# Tuning a minibinder against NADPH-dependent 7-cyano-7-deazaguanine reductase

The starting design was a 75-residue helical minibinder, seated across loops, helices and a short strand of NADPH-dependent 7-cyano-7-deazaguanine reductase from Pseudomonas entomophila.

Target sequence: MHPAAEHSPLGKSSEYIATYTPSLLFPIPRLAKWAELGVSGDALPWQGVDYWNCFELSWLLPSGKPVVAIGEFAIPCDSPNIIESKSFKLYLNSLNQTKFESVAQLQACLAKDLSAAAGKVVAVKVSTLADVEAQGVTTLPGQCIDALDVTIDNYEQPQPELLRCSTERVVEETVHSHLLKSNCPVTGQPDWGSVVVEYKGRALDHASLLTYLISFRQHADFHEQCVERIYLDLKKLLQPEYLTVYARYVRRGGLDINPYRSTRAISPENLRLVRQ

Starting binder: GEWYEDMSRYVRNEFEKVETGRQKPEYFIEMAERALKAFQGIAKDPNAKRALQGSDEELEAMIRLLRRLIRRARQ

Computed backbone of the complex, before any changes:
């Protein structure tokens, strides 16, 4: 065992080591948020994941030469906690002047710290810029509904009563919208997103979906809870054989948050949209 | 600093849910006790204090707020 001084004997190395600060990660329990939705933690009505992408990941090689990379974190949708995003950003910043012997050591450090904060194992993938550049950006599947002509008189809170079925026939379709917006309950700042809905069930009236999504615009909720609320409201209306709701939020502070909730046990693609 | 102000507002808003019957006290207490432990950890870590860019007075006020609201939620 090397003593705590292994990386400390260098001149200012104590201040250097002292910048790595996992205690910054701030957990927010999901149980209270699920209770607000009428959901019991013992019987979640969904499966899924919260994908986070970090575009400002950096650390030092043993030589002191900096490295940059893209981080991908997969937090299970049933973790006891979500991680508050500003604290997550501050934690990642604390790595900027920390030396790691390898990417594997960095990944192990991230996995340990994030899993402790979330309360369940968080998968970590660190990618080179070249690898991510090769993936490019893409578009959401299905029909975009944003061109529909709708009249809006509710921006203040989600209103599931706006949702309608167009027919009683069972259909299988995918639709998406780029007009999802809510406000962060911690910072008050807007959270801009795109959402895709894939389902087999009673046919969803697309204009009513658009009107419903717009009702979130001044509502304060975490990204994860917005998606869970949309999922529950659509599940109630559509009585679907399967349902997936997947949101891709605009990055803020170099992080984006992408909650996925589904009736099916699927690992979603961690795709990248033009606003991410 | 800004993070302490944001967190203070968030915690007060969550407590208001308890006061108005929109949330059970035990859920608030779980969140608040976790937050209290996190802030107490920050108080012992000069690097964490520096990273948050808040004053010692803001940190101490946050800890006092959490203790007070936990006590009130238990009543």
């Amino acid at each position: 065992m090397h003593p705590a001084a292994e990386h400390s004997p260098l001149g200012k190395s104590s201040e250097y080591i002292a910048t790595y600060t996992p205690s910054l990660l701030f957990p927010i329990p999901r149980l209270a948020k699920w209770a607000e939705l009428g959901v019991s933690g013992d019987a979640l009505p969904w499966q899924g994941v919260d994908y986070w992408n970090c575009f400002e990941l950096s650390w030092l090689l043993p030589s002191g030469k900096p490295v940059v990379a893209i981080g991908e974190f997969a937090i299970p949708c049933d973790s006891p906690n979500i991680i508050e995003s500003k604290s997550f950003k501050l934690y990642l910043n604390s790595l900027n002047q920390t030396k790691f012997e390898s990417v594997a050591q960095l990944q192990a450090c991230l996995a340990k710290d994030l899993s402790a904060a979330a309360g369940k194992v968080v998968a970590v993938k660190v990618s080179t810029l070249a690898d991510v550049e090769a993936q490019g950006v893409t578009t959401l599947p299905g029909q975009c509904i944003d061109a529909l002509d709708v009249t809006i008189d509710n921006y203040e809170q989600p209103q599931p009563e706006l949702l309608r079925c167009s027919t009683e026939r069972v259909v299988e379709e995918t639709v998406h919208s780029h007009l999802l917006k809510s406000n962060c309950p911690v910072t008050g700042q807007p959270d801009w997103g795109s959402v895709v809905v894939e389902y087999k069930g009673r046919a969803l009236d697309h204009a009513s979906l658009l009107t419903y999504l717009i009702s979130f615009r001044q509502h304060a909720d975490f990204h994860e809870q917005c998606v869970e609320r949309i999922y529950l409201d659509l599940k109630k209306l559509l009585q679907p054989e399967y349902l997936t709701v997947y949101a891709r939020y605009v990055r803020r502070g170099g992080l984006d948050i992408n909650p996925y909730r589904s009736t099916r046990a699927i690992s979603p693609e961690n795709l990248r949209l033009v606003r991410q | 600093g800004e993070w302490y102000e944001d967190m203070s507002r968030y915690v007060r808003n969550e407590f208001e849910k308890v006061e108005t019957g929109r949330q059970k006290p035990e859920y608030f207490i779980e969140m608040a006790e976790r937050a209290l432990k996190a802030f107490q950890g920050i108080a012992k870590d000069p690097n964490a204090k520096r990273a948050l860019q808040g004053s010692d007075e803001e940190l101490e006020a946050m800890i006092r707020l959490l203790r007070r609201l936990i006590r009130r939620a238990r009543q």

The binder's first helix lay against target Phe26, Lys86 and the loop around Val186, and formed salt bridges with Lys33 and Glu36. Its second helix covered the target from Phe26 to Ala35, and its third gathered around target Leu24. All structures and effects described here were computed rather than measured, each effect resting on how a predicted interface was rated.

## 1. Prolines in place of Arg34 and Asp45

Binder Arg34 rested against target Pro27, Pro29 and Asn81, while Asp45 hydrogen-bonded to target Ser23. Proline in place of both appeared inconsequential for predicted binding. Neither proline kept a steady contact, but binder Trp3 and Met7 gained contacts that may have compensated.

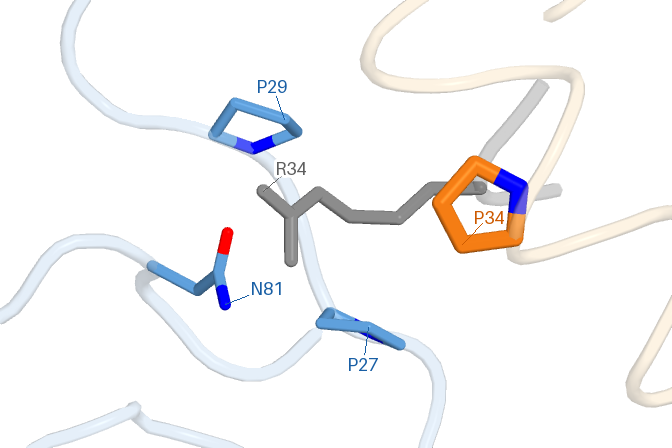
Proline in place of Arg34, near target Pro27, Pro29 and Asn81, with the old side chain gray, the new one orange and target residues blue. Throughout, dashed lines are the polar contacts of just the one model drawn; the text counts only contacts that most of the models share.

## 2. Phenylalanine in place of Trp3

Binder Trp3 touched target Phe26 and Lys86 and hydrogen-bonded to Glu84. Relative to the starting design, phenylalanine made an equivalent binder in the prediction. The smaller ring kept only the Phe26 contact, suggesting that the others contributed little.

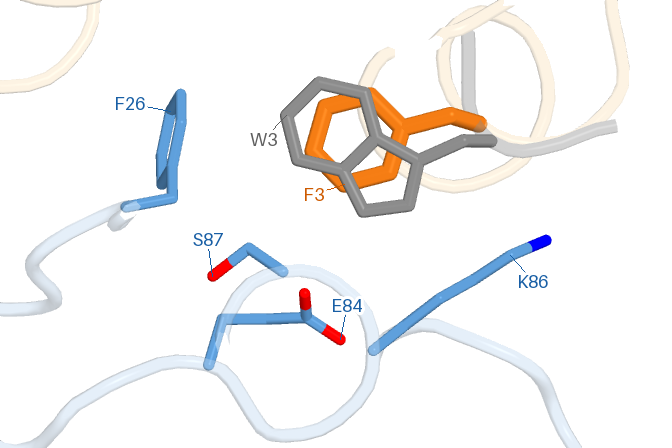
Phenylalanine in place of Trp3, with target Phe26, Glu84, Lys86 and Ser87.

## 3. Glutamate in place of Asp6

Binder Asp6 lay against target Val186 and Thr187. Glutamate left predicted affinity as it was. The longer side chain kept both contacts and formed a salt bridge with target Lys86, perhaps earning only enough to pay for its lost freedom and hydration.

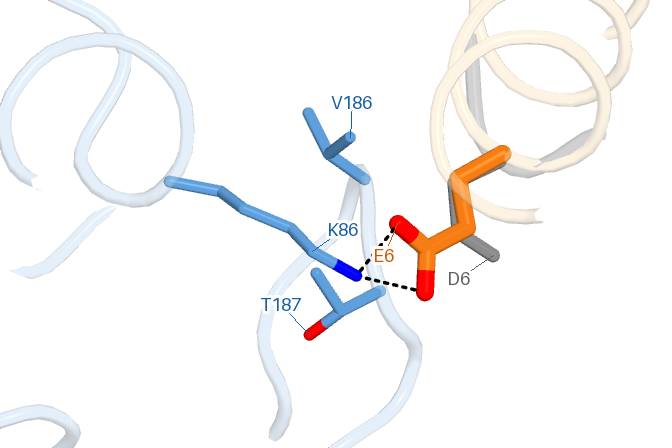
Glutamate in place of Asp6, with target Lys86, Val186 and Thr187.

## 4. Tyrosine in place of Glu14

Binder Glu14, on the first helix, paired with target Lys33 while sitting near the like charge of Glu36. The tyrosine variant was predicted to bind far less tightly than the starting design. The ring touched target Ala32, but the salt bridge vanished, and binder Lys17 and Gln23 each lost a contact. Losing the charge and adding bulk probably unsettled this patch.

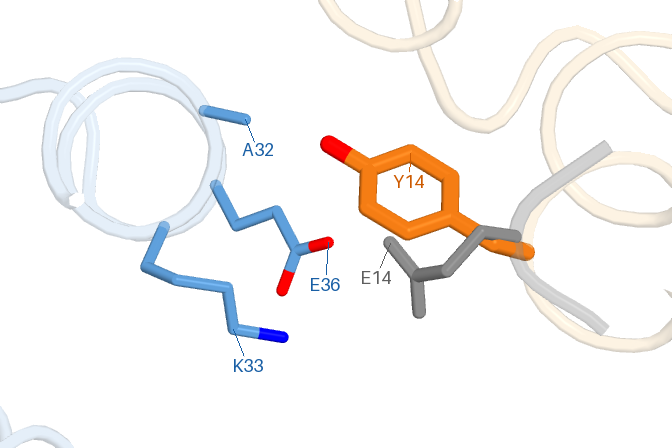
Tyrosine in place of Glu14, with target Ala32, Lys33 and Glu36.

## 5. Glutamate in place of Asp6, aspartate in place of Asn47

Binder Asp6 touched target Val186 and Thr187, and Asn47, on the third helix, touched target Thr19. Together, the substitutions appeared detrimental to modelled binding. Glu6 again reached target Lys86, while Asp47 only grazed target Thr19 and Thr21. Since Glu6 alone had been neutral, Asp47 was the likelier cause.

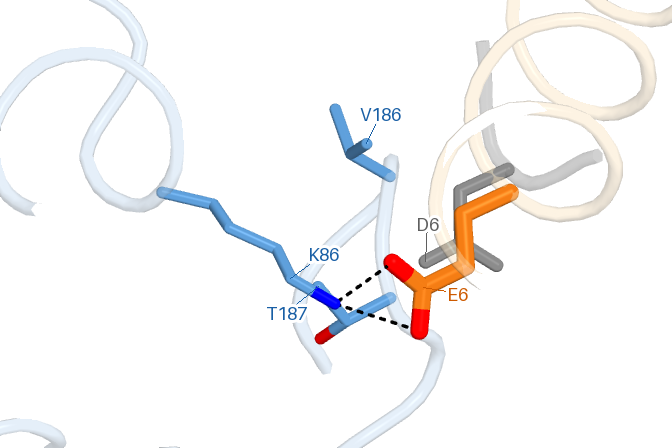
Glutamate in place of Asp6 in the double substitution, with target Lys86, Val186 and Thr187.

## 6. Threonine in place of Ala48

Binder Ala48, on the third helix, sat against target Leu24. Relative to the starting design, threonine made a poorer predicted binder. It traded that contact for one with target Thr21 and a hydrogen bond to Ser23, while distant binder Lys17 and Gln23 lost contacts. The branched side chain may have nudged the whole binder aside.

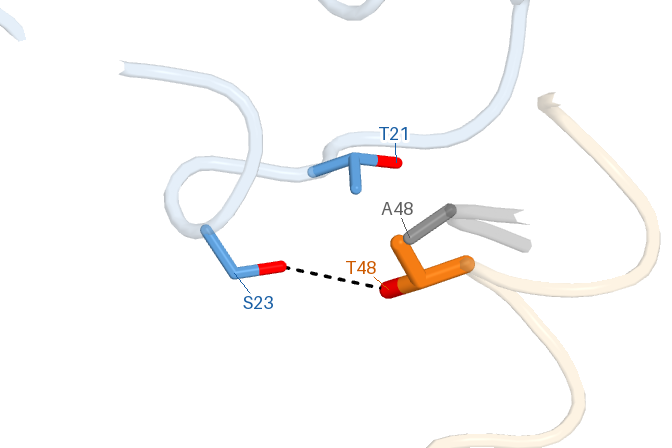
Threonine in place of Ala48, with target Thr21 and Ser23 and the old binder laid onto the new pose.

## 7. Valine in place of Leu52

Binder Leu52 also leaned on target Leu24. Valine weakened predicted affinity. Although still hydrophobic, it scarcely reached that leucine, so it was probably too short.

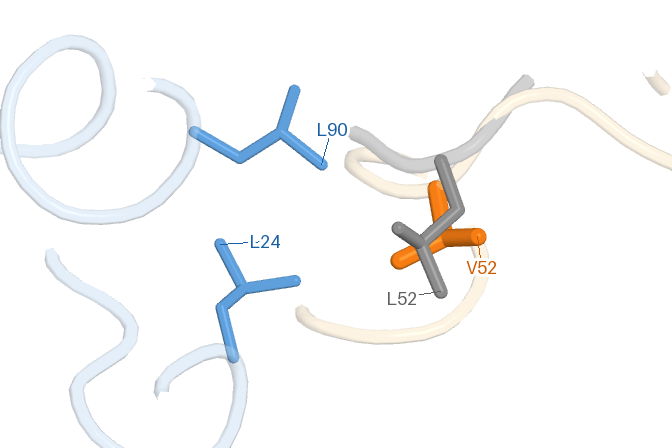
Valine in place of Leu52, with target Leu24 and Leu90.

## 8. Tyrosine in place of Gln23

From a binder loop, Gln23 hydrogen-bonded to the backbone of target Ala32. The tyrosine variant was expected to bind about as tightly as the starting design. It lay against target Ala32 and Glu36 and hydrogen-bonded to Lys33 and Glu36. The contacts did not explain why these additions brought no gain.

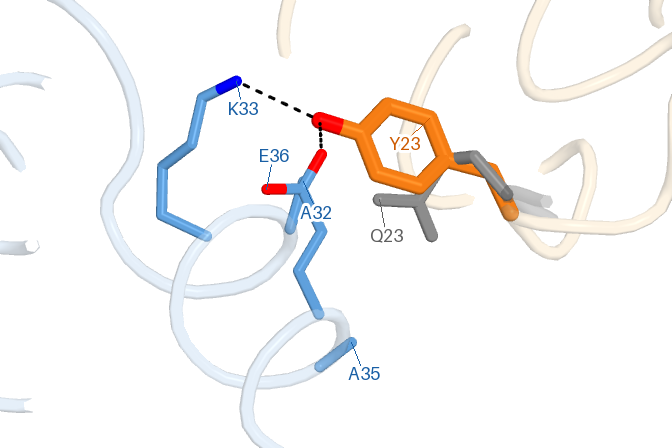
Tyrosine in place of Gln23, with target Ala32, Lys33, Ala35 and Glu36.

## 9. Phenylalanine in place of Met31

Binder Met31, on the second helix, touched Pro29 in the target's strand. Phenylalanine appeared beneficial to predicted binding and was carried forward. Its partner was unchanged, so the gain may have come from fit: an aromatic face suits a proline ring and has less flexibility to lose than methionine.

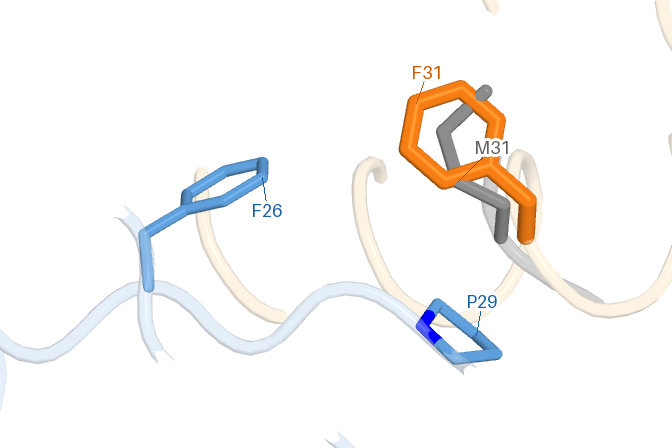
Phenylalanine in place of Met31, with target Phe26 and Pro29.

## 10. Asparagine in place of Tyr10, valine in place of Tyr27

Binder Tyr10 touched target Pro185, Val186 and Phe222 and hydrogen-bonded to Lys33. Binder Tyr27 covered target Leu31, Ala32 and Ala35. Relative to the best design so far, the pair of substitutions made a poorer predicted binder. Asn10 kept only target Val186, and Val27 lost target Leu31. Reduced packing was a plausible cause, though neither change was tested alone.

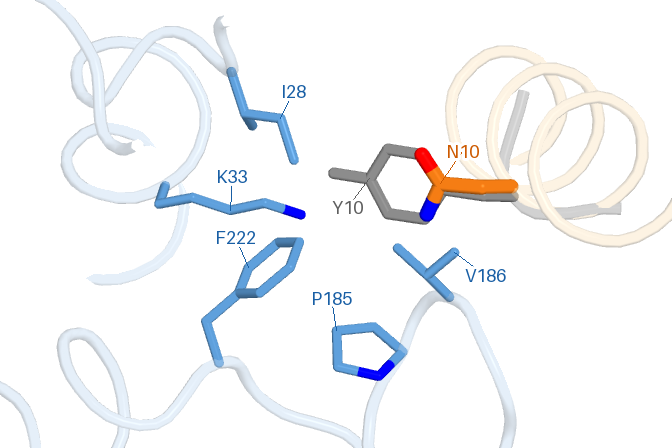
Asparagine in place of Tyr10, with target Ile28, Lys33, Pro185, Val186 and Phe222.

## 11. Lysine in place of Ala38

Binder Ala38, on the second helix, touched target Phe26. Lysine improved predicted affinity and was kept alongside binder Phe31. It preserved the contact and hydrogen-bonded to the backbone of target Ser23 and Leu25. Binder Phe31 also reached target Phe26, although Ala48 lost target Leu24. Lysine probably suited the site because its long stem could lie along the ring while its amine reached backbone carbonyls.

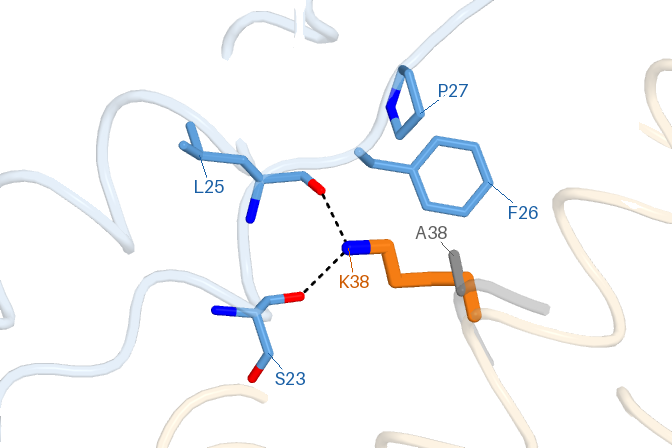
Lysine in place of Ala38, with target Ser23, Leu25, Phe26 and Pro27.

## 12. Methionine in place of Tyr10, glutamate in place of Gln23

Binder Tyr10 still engaged target Lys33, Pro185, Val186 and Phe222, while Gln23 now only brushed target Ala32 and Glu36. This variant was predicted to bind less tightly than the best design so far. Met10 retained only target Val186, and Glu23 put a negative charge near target Glu36. Lost packing, repulsion or both could have been responsible.

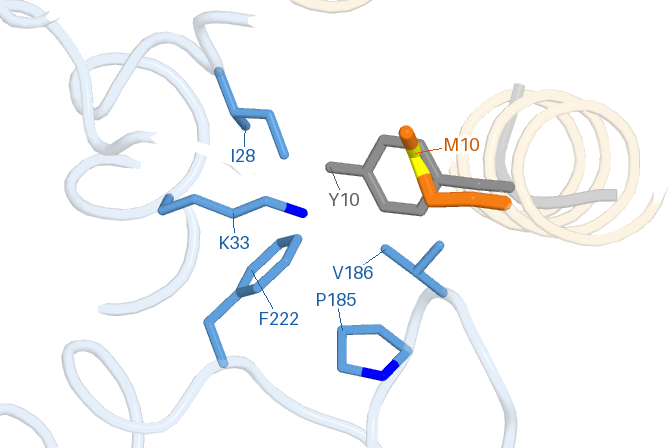
Methionine in place of Tyr10, with target Ile28, Lys33, Pro185, Val186 and Phe222.

## 13. Lysine in place of Gln53

Gln53, in a binder loop, had no lasting contact with the target. Lysine appeared inconsequential for computed binding. It found no partner either, which likely explained the result.

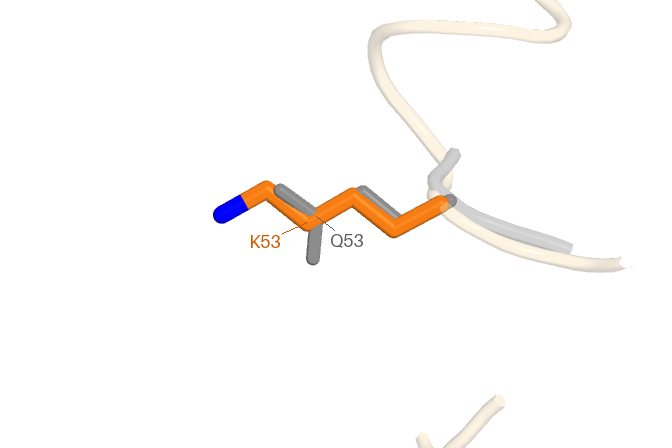
Lysine in place of Gln53, with no target residue close enough to draw.

## 14. Lysine in place of Glu14, aspartate in place of Asn47

Binder Glu14 paired with target Lys33, and Asn47 now touched target Thr19 and Thr21. Relative to the best design so far, the two substitutions made a poorer binder in the prediction. Lys14 had no steady partner, Asp47 only skimmed target Thr21, and binder Tyr10 lost its hydrogen bond to target Lys33. Both positions had figured in earlier losses, so either could have contributed.

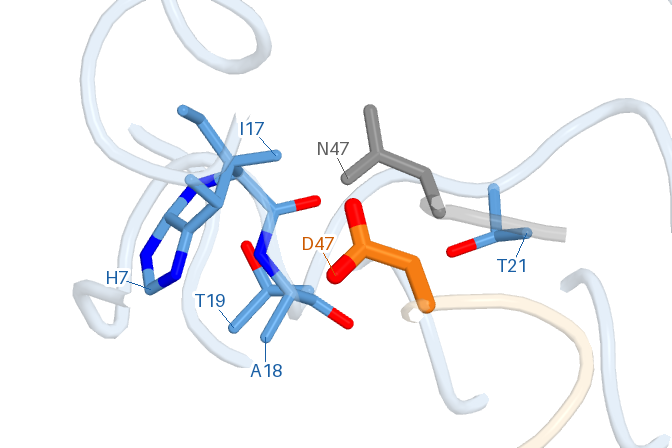
Aspartate in place of Asn47, with target His7, Ile17, Ala18, Thr19 and Thr21.

## 15. Glutamine in place of Lys44

Binder Lys44, at the end of the second helix, made no persistent target contact. Glutamine left predicted affinity unchanged. It too stayed clear of the target, suggesting that this charge mattered little to the interface.

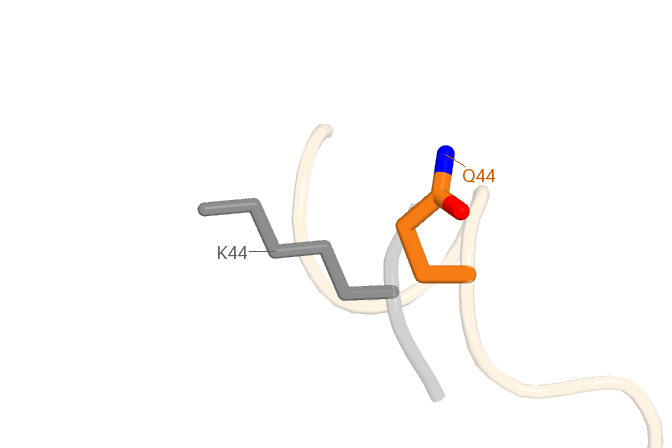
Glutamine in place of Lys44, with no target residue near enough to show.

## 16. Histidine in place of Glu30, valine in place of Arg34

On the binder's second helix, Glu30 now only grazed target Leu31, and Arg34 hydrogen-bonded to target Asn81. The variant was predicted to bind more tightly than the best design so far, and both substitutions were kept. His30 settled against target Pro29 and Leu31, and Val34 against target Pro27 and Pro29. Binder Lys38 also gained target Pro27, while Phe31 lost target Phe26. This nonpolar stretch probably preferred a ring and a compact hydrophobic group to flexible charged side chains, but their separate contributions remained unknown.

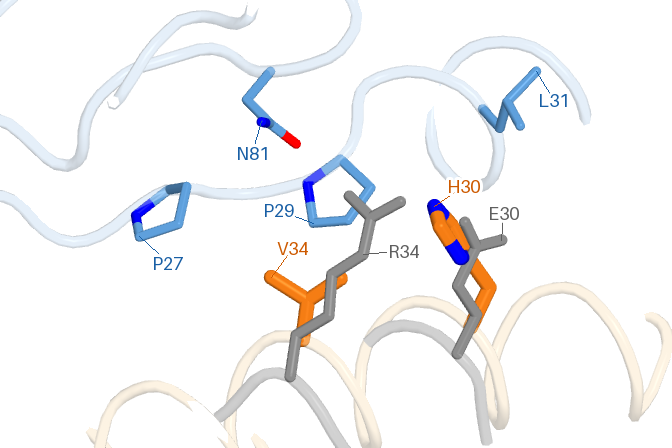
Histidine in place of Glu30 and valine in place of Arg34, with target Pro27, Pro29, Leu31 and Asn81.

## 17. Methionine in place of Leu52

Binder Leu52 still rested on target Leu24. Methionine appeared to make no difference to predicted binding and was not kept. It held the contact that valine had nearly lost, supporting the idea that reach mattered here.

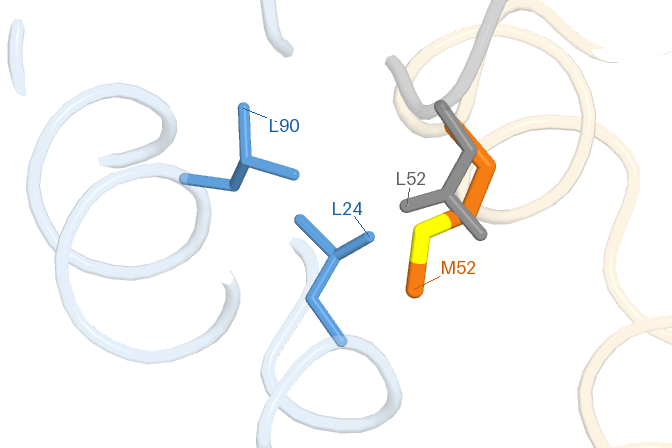
Methionine in place of Leu52, with target Leu24 and Leu90.

## The resulting design and what the predictions favored

The best design overall came from design 16 and carried His30, Phe31, Val34 and Lys38. Its predicted binding was far better than that of the start, and its interface was modelled with confidence.

Final binder: GEWYEDMSRYVRNEFEKVETGRQKPEYFIHFAEVALKKFQGIAKDPNAKRALQGSDEELEAMIRLLRRLIRRARQ

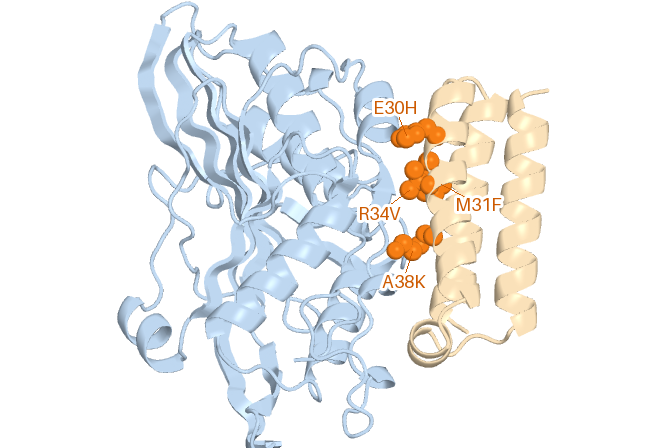
The whole final complex, with the target pale blue, the binder pale orange and side chains that differ from the start as orange spheres.

Every predicted gain came from the binder's second helix, facing target residues Ser23 to Leu31. There the predictions favored an aromatic ring at binder position 31, histidine and valine together at 30 and 34 over the target's prolines, and lysine at 38 to reach the target backbone.

Elsewhere on the binder, they favored keeping glutamate at 14 opposite target Lys33, with a small residue at 48 and leucine or methionine at 52 against target Leu24. Tyrosines at 10 and 27 and asparagine at 47 also seemed worth keeping, though that evidence came from paired substitutions. Position 3 accepted either aromatic residue tried against target Phe26, which was also touched by the untested binder residues Met7, Ala35 and Phe39.

The predictions argued against giving up the salt bridge at binder position 14, putting threonine at 48 or shortening 52, and less certainly against removing those tyrosines or placing an acid at 47. Extra polar contacts at 6 and 23, and changes away from the interface at 44 and 53, offered no predicted advantage.